A strand phenylalanine of the target, a YopX protein domain-containing protein, lay at the center of the binding site, where a loop and the third helix of a 93-residue minibinder converged on it. All structures and binding effects described here were predicted by a model, and experiments might show otherwise.

Target sequence: MIKTYRKVATIQAEQFDGSDEMFKKYNITPPMPLDPDYTINTLEGDMVLGVNDWIATGVDGEHWAIRDDIFKKSYMEVGNDKKIVKAVQFDSWDEEMMSTIGVYTYDYGIHLININGLQVFLSQGDWIVTYQDGSQFVIPDEDWKAKK

Starting binder sequence: GSEDDYAWAYFIDRRGRRYRLLVNLSEKLDEVVEYLREKLGYDLDDPELVEELKRRAAEAFRELADRVQFRSMSSLFDMLRPILERLYEEAQQ

Predicted structure:
């Protein structure tokens, strides 16, 4: 009997308010004088969490952090928001392209692009992609080529 | 190494999740210095110059660290390189 399966993502989510109650509930490490971030410790490293971001809980009870702007897009448009509608390869010698896509030069000549309030570092040859939902991401050239 | 050899670096993955990893910055700077010396011909044979450039590069990296997101560890190398190149140029003046 042929059966069709769909990956079911069962997620519980709570918006982080910075309270001590949530620190205990989710084992969140609050900022310290020499460690300025709220974090959730995971096997992949410390996940950085901001106030108003979302704490997701998976089917196995694992927790992770989701930025508020990504959470709103991900849950409203799951399954239909993965199409790339624009892709531009970063070339640090092309000042017109940099101006057009919003790449700027910062201290020490490093190149950054602002994606949803985060300053993302750009290496030569990185791809700046825009998805159908308007969100953006940076994909290293080697990863871009592996997709094709 | 000492705790001064390490720094936090911030990463973002394909799902938009942010991570930080404690990176042996001194070791990464050694890798960049070796690349500059061996592959690009920079005059970096003087150990006193190298240690001063590494110290200044580490200071610069820490000032930038929480403002910059990386896609990979190779992106970290690519950021440290122009920092060291600029500081080398300044040291030659």
């Amino acid at each position: 009997m042929i059966k069709t399966y769909r990956k079911v993502a069962t997620i519980q989510a709570e918006q982080f308010d910075g309270s001590d109650e949530m620190f205990k509930k989710y084992n969140i490490t609050p900022p310290m004088p020499l460690d300025p971030d709220y974090t959730i410790n995971t096997l992949e490293g410390d996940m950085v969490l901001g106030v108003n971001d979302w704490i997701a809980t998976g089917v196995d009870g694992e927790h992770w952090a989701i930025r508020d702007d990504i959470f709103k897009k991900s849950y409203m448009e799951v399954g239909n928001d993965k199409k790339i509608v624009k892709a531009v390869q970063f070339d640090s010698w092309d000042e017109e392209m940099m101006s057009t896509i919003g790449v700027y030069t910062y201290d020490y000549g490093i190149h950054l692009i602002n994606i949803n309030g985060l300053q993302v570092f750009l290496s030569q040859g990185d791809w700046i992609v825009t998805y159908q939902d308007g969100s953006q991401f940076v994909i290293p050239d080697e990863d871009w080529k592996a997709k094709k | 190494g000492s705790e001064d050899d390490y720094a936090w670096a911030y990463f973002i993955d394909r799902r938009g999740r942010r991570y930080r990893l404690l990176v042996n910055l001194s070791e990464k700077l050694d890798e960049v210095v070796e690349y500059l010396r061996e592959k690009l011909g920079y005059d970096l044979d003087d150990p006193e110059l190298v240690e001063e450039l590494k110290r200044r590069a580490a200071e610069a990296f820490r000032e930038l660290a929480d403002r910059v997101q990386f896609r990979s560890m190779s992106s970290l190398f690519d950021m440290l390189r122009p920092i060291l190149e600029r500081l080398y140029e300044e040291a030659q003046q």

Initially, binder residues V68, F70, S75, D78 and M79 surrounded that phenylalanine, F121, while binder A60, L64, I83, R86 and L87 gathered around target Y108. Each mutant was compared with the parent sequence, meaning the best design up to that point. All substitutions were in the binder.

## Mutant 1: Q69R

Q69R left predicted affinity essentially unchanged and was not kept. Like glutamine, arginine at this loop position formed backbone hydrogen bonds with target Q119 and F121 and lay against L118 and V120. The binder shifted, gaining a salt bridge from its R15 to target E77 but losing a hydrogen bond from its Y10 to target D37.

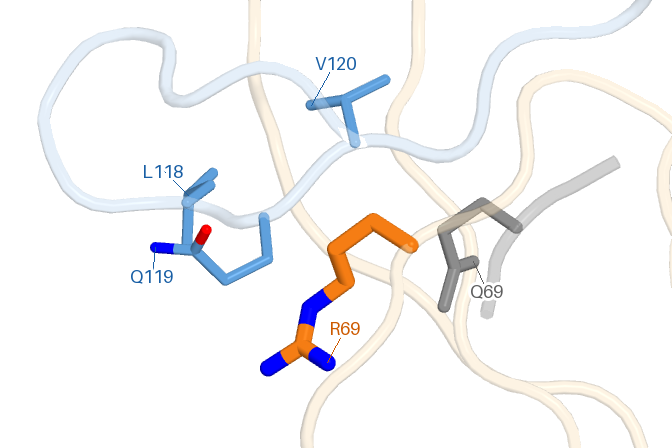
Q69R, with the old side chain in gray, the new one in orange, and target L118, Q119 and V120 in blue. Each close-up shows one of several predicted models, with close polar atoms joined by dashes; the description keeps to bonds found in a majority of the models.

## Mutant 2: V68H, M79F, I83W, R86L

Combining V68H, M79F, I83W and R86L was computed to be strongly unfavorable. The original residues had covered target L112, F121, I110 and Y108, and the mutant could not be placed reliably. Added bulk or polarity may have disrupted this hydrophobic patch, but no single substitution could be blamed.

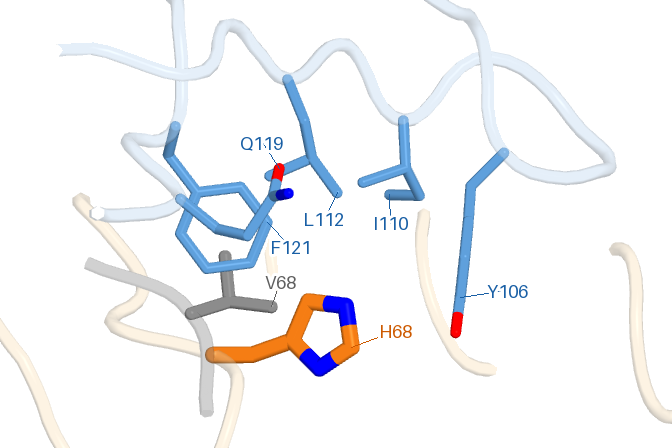
V68H among target Y106, I110, L112, Q119 and F121.

## Mutant 3: R86K

R86K performed like the parent sequence in silico and was not adopted. Both residues rested on target Y108 from helix 3, suggesting that either long, basic side chain could serve.

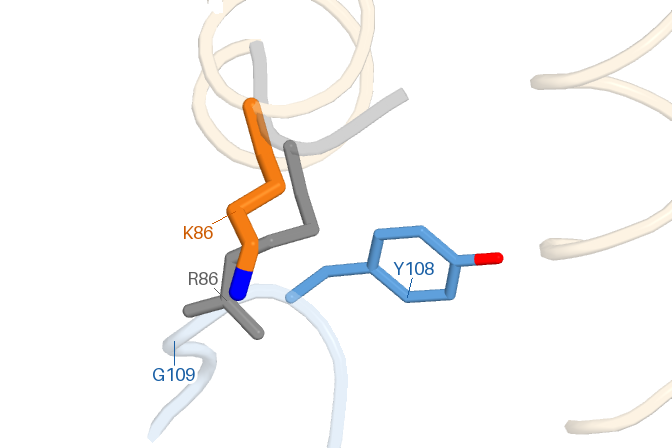
R86K beside target Y108 and G109.

## Mutant 4: D66P, R71N

Predicted affinity increased with D66P and R71N, and both were carried forward. Loop position 66 made no persistent target contact in either form. N71 stayed against target P140 but lacked arginine's hydrogen bond to the V138 backbone. These contacts did not explain the gain, although proline may have stiffened the loop.

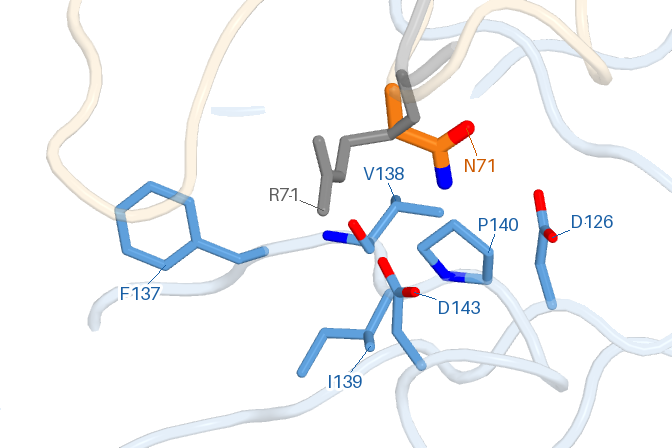
R71N with target D126, V138 and P140.

## Mutant 5: R20K, L64E

The R20K and L64E mutant underperformed in silico, and its binding position was uncertain. In the parent sequence, R20 on strand 2 had paired with target D35, D37 and D46, and L64 on helix 2 had touched target Y108. Lysine may have bridged the acidic cluster less well, or glutamate may have been poorly tolerated beside the aromatic ring.

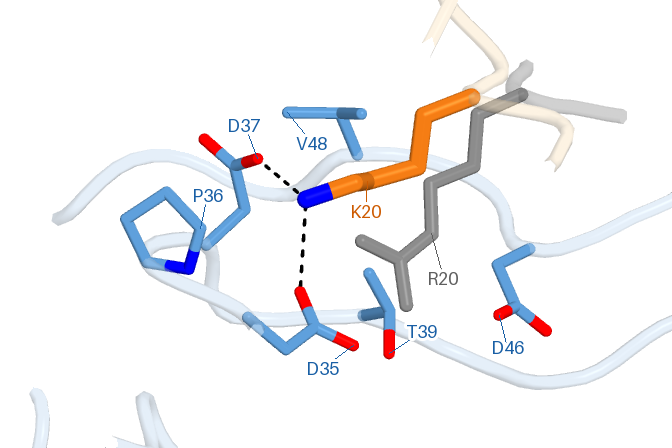
R20K near target D35, D37 and D46.

## Mutant 6: R67F, M79F

With R67F and M79F, the design was expected to be a stronger binder and became the parent sequence. F79 in helix 3 retained methionine's contacts with target I110 and F121, where a rigid aromatic ring plausibly fitted more snugly. In the loop, R67 had grazed target Y106 and Q119, and F67 grazed only Q119. The separate contributions were not resolved.

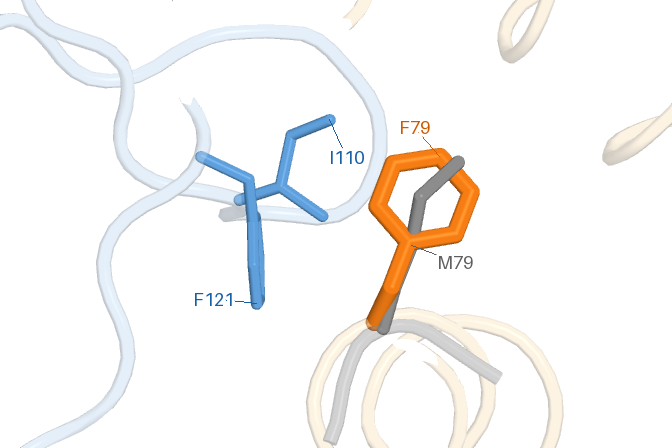
M79F with target I110 and F121.

## Mutant 7: R14E, D78E

Predicted affinity decreased with R14E and D78E. Loop residue 14, previously in marginal contact, gained a hydrogen bond to target Y131 and a salt bridge to K147. In helix 3, E78 still met target F121 and S123 but lost the hydrogen bond to S123, a change that may have outweighed those gains.

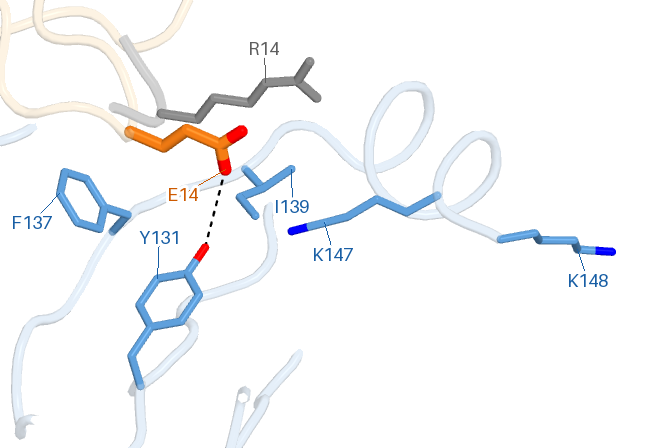
R14E with target Y131, F137 and K147.

## Mutant 8: D78N

On its own, D78N was computed to be unfavorable. Asparagine preserved both the packing against target F121 and S123 and the hydrogen bond to S123, so the contacts offered no explanation. Together with the preceding mutant, this suggested that both the charge and the short length of aspartate mattered.

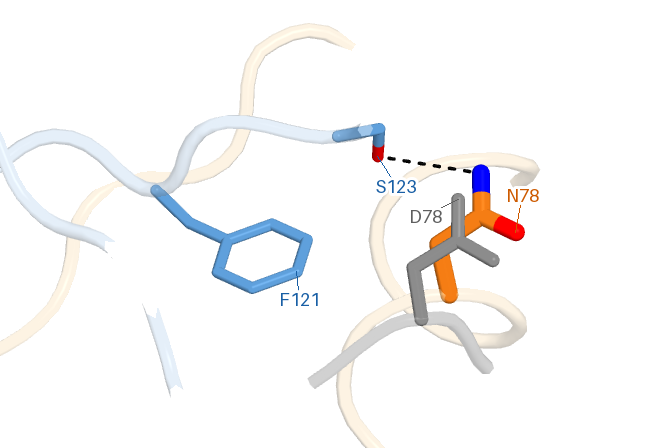
D78N beside target F121 and S123.

## Mutant 9: R15K

R15K was computed to be neutral, and the parent sequence stood. Either loop residue merely brushed target F137, and the positive charge was conserved.

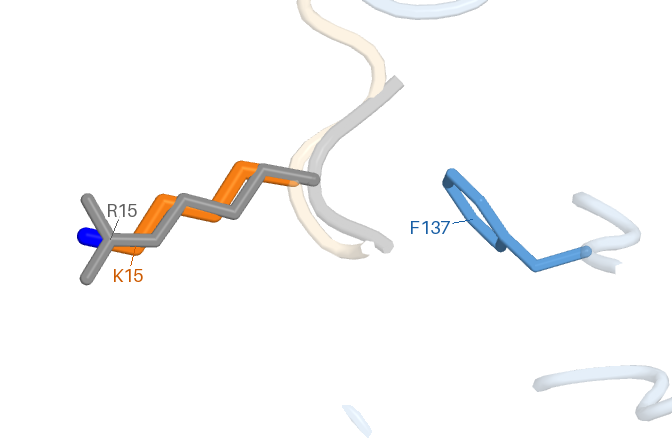
R15K near target F137.

## Mutant 10: L64I, Q69R

The L64I and Q69R mutant outperformed the parent sequence in silico and replaced it. I64 reached target Y106 as well as Y108, while R69 kept the backbone pairing with target Q119 and F121. The binder shifted, bringing its F67 onto target Y106 and taking its Y10 away from target D37 and V48. Because Q69R alone had been neutral, better packing around isoleucine was the likelier cause, although that comparison involved an earlier parent sequence.

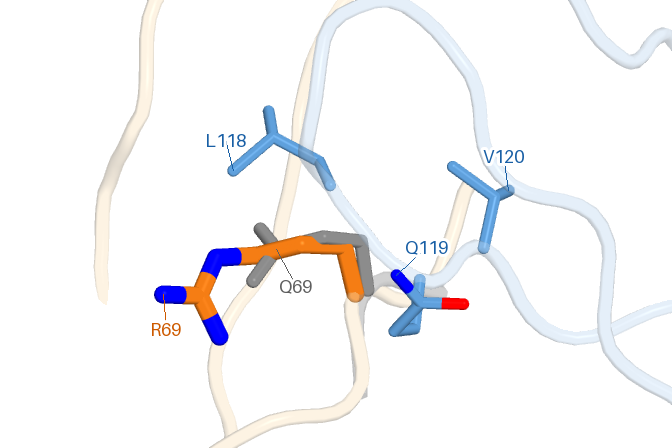
Q69R alongside target L118, Q119 and V120.

## Mutant 11: E27A, N71H

E27A with N71H made little difference to predicted affinity, and neither was retained. Position 27 in helix 1 had no lasting target contact. In a shifted pose, H71 kept target P140 and added contact with V138 and a hydrogen bond to D126, without a net benefit.

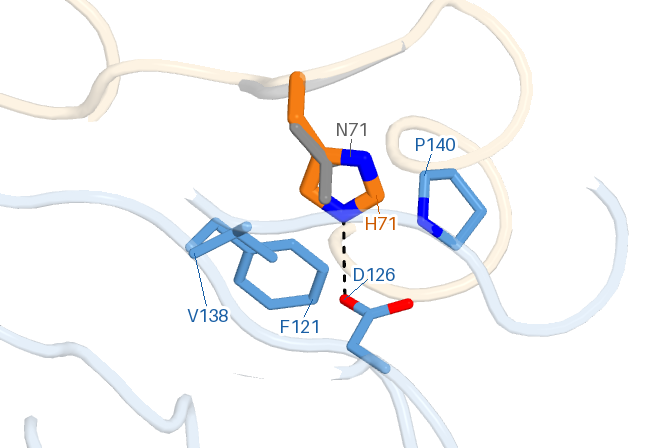
N71H with target D126, V138 and P140, the old binder superimposed on the new pose.

## Mutant 12: R14L

Predicted affinity was about the same with R14L, which was not adopted from this mutant. Arginine had only skimmed target F137 and K147, whereas leucine settled against I139 as the binder moved. That hydrophobic contact was apparently insufficient by itself.

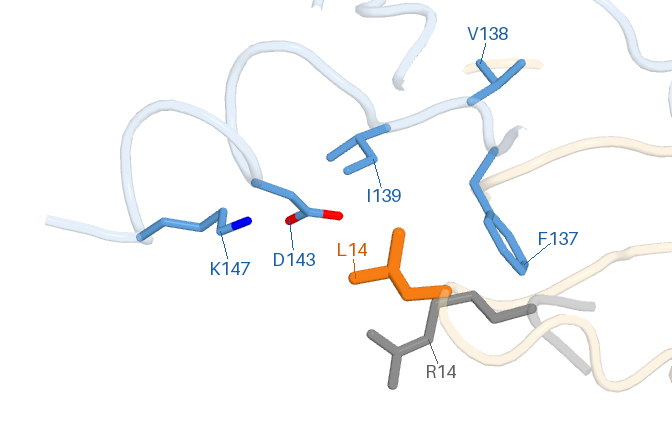
R14L near target F137, I139 and K147.

## Mutant 13: F79W, R86N

Predicted affinity was much lower with F79W and R86N, and no dependable binding mode emerged. F79 had fitted against target I110 and F121, and R86 against target Y108. Tryptophan may have been too large, or asparagine too short. Both mutants that removed the positive charge at binder position 86 fared very poorly, but neither isolated that change.

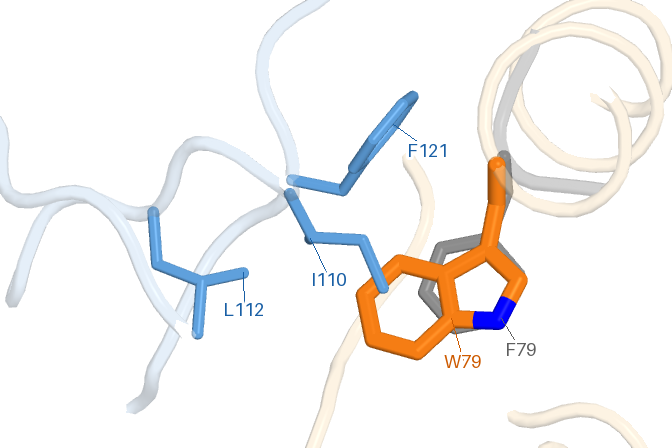
F79W with target I110, L112 and F121, the mutant superimposed on the earlier design's pose.

## Mutant 14: F67N, I83M

The mutant carrying F67N and I83M was expected to be a weaker binder. F67 had lain against target Y106 and Q119, whereas the smaller, polar asparagine scarcely reached Q119. M83 preserved isoleucine's contact with target Y108, so lost aromatic packing at position 67 was the more evident possible cause.

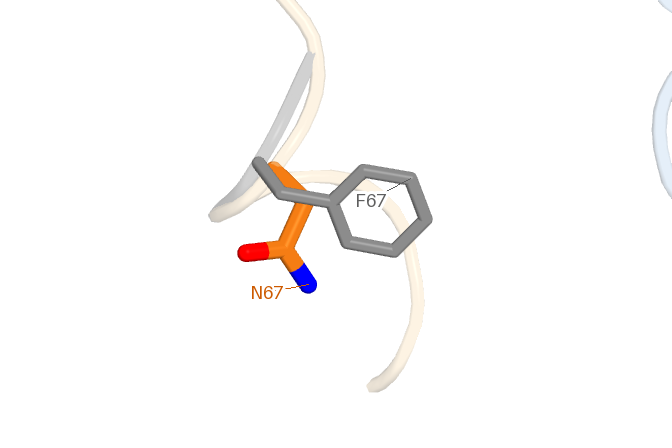
F67N, with the old binder superimposed on the new pose and no target residue near enough to draw.

## Mutant 15: S75A

S75A was computed to be favorable and entered the parent sequence. This helix 3 position contacted target F121 before and after. Removing the hydroxyl probably gave the ring a less polar neighbor, and alanine may also have stabilized the helix.

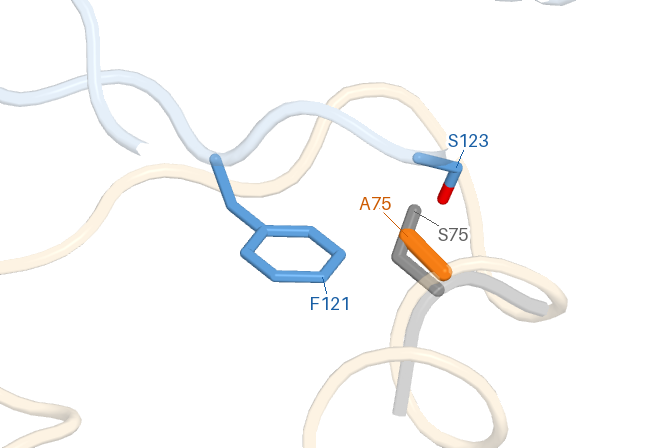
S75A beside target F121 and S123.

## Mutant 16: A7S, R14L, R15E, R18V

Predicted affinity was higher with A7S, R14L, R15E and R18V, and all were kept. L14 met target I139, replacing an arginine that had sat near the like-charged target K147. Position 15 exchanged faint contacts with target K72 and Y75 for an equally faint one with F137. On the binder strands, V18 touched target L118 less than arginine had, and position 7 remained without steady contact. Binder R69 also lost contact with L118. Reduced charge repulsion may have helped, but R14L alone had earlier been neutral, so the gain could be assigned only to the group.

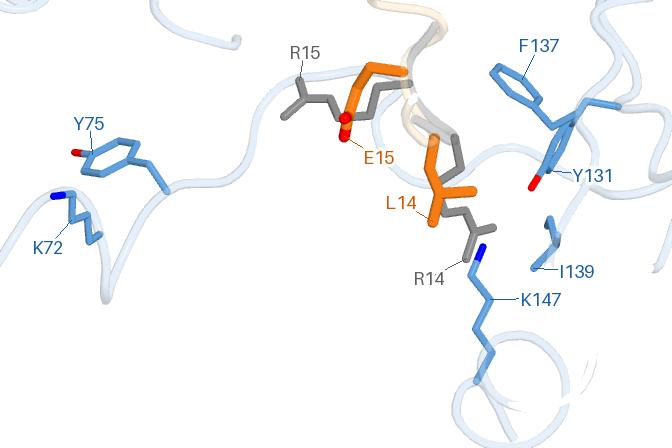
R14L and R15E with target K72, Y75, F137, I139 and K147.

## Mutant 17: A60L, R69Y

The A60L and R69Y mutant underperformed by a wide margin in silico. L60 in helix 2 still touched target Y108, and Y69 kept the backbone pairing while adding target L118. However, the binder shifted: although its Y10 regained target D37 and V48, its I64 and L87 left target Y108, and its F67 left Y106. Either larger side chain could have displaced the binder from these tyrosines.

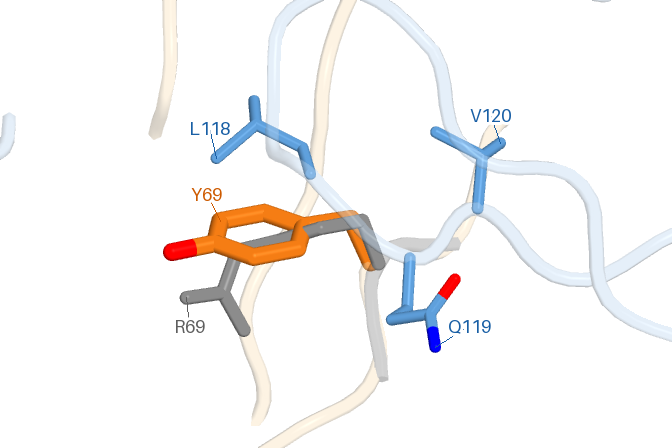
R69Y with target L118, Q119 and V120, the old binder superimposed on the new pose.

## Mutant 18: E63R

E63R matched the parent sequence in silico and was not retained. Glutamate at this helix 2 position had made no stable target contact. Arginine formed a salt bridge with target D107, but binder R86 lost its own bridge to that residue, so the effects probably canceled.

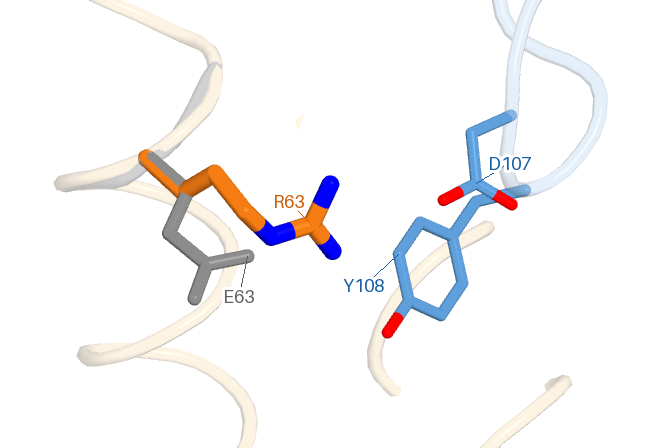
E63R near target D107 and Y108.

## Final design and target preferences

Mutant 16 was the best design overall, with far higher predicted affinity than the starting binder and a confidently modeled interface. It carried A7S, R14L, R15E, R18V, L64I, D66P, R67F, Q69R, R71N, S75A and M79F.

Final binder sequence: GSEDDYSWAYFIDLEGRVYRLLVNLSEKLDEVVEYLREKLGYDLDDPELVEELKRRAAEAFREIAPFVRFNSMSALFDFLRPILERLYEEAQQ

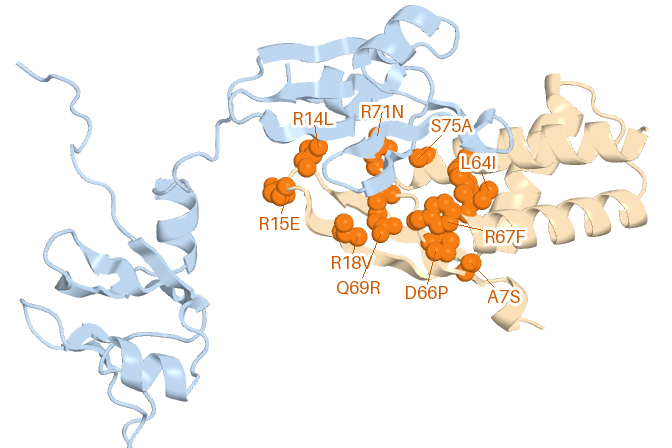
The final complex, with the target in pale blue, the binder in pale orange, and side chains that differ from the start as orange spheres.

The predictions favored close hydrophobic packing around target F121, Y108 and Y106. Binder V68, F70, a small A75 and an aromatic F79 enclosed F121. Binder A60, I64, I83, L87 and a long, basic residue at 86 covered Y108, while I64 and F67 met Y106. Polar anchors included the backbone of binder residue 69, paired with target Q119 and F121; binder N71, bonded to target D126 and V138; and binder D78, bonded to target S123. At the edge, fewer arginines across binder positions 14, 15 and 18 were favored as part of a combined change.

The predictions argued against replacing binder D78. Less certainly, because the substitutions came in groups, they disfavored tryptophan at 79 or 83, extra bulk at 60 with tyrosine at 69, polar replacements at 64, 67 or 68, and loss of the basic residue at 86. Additional hydrogen bonds or salt bridges did not reliably raise predicted affinity, whereas the favored designs consistently kept the target's aromatic patch covered.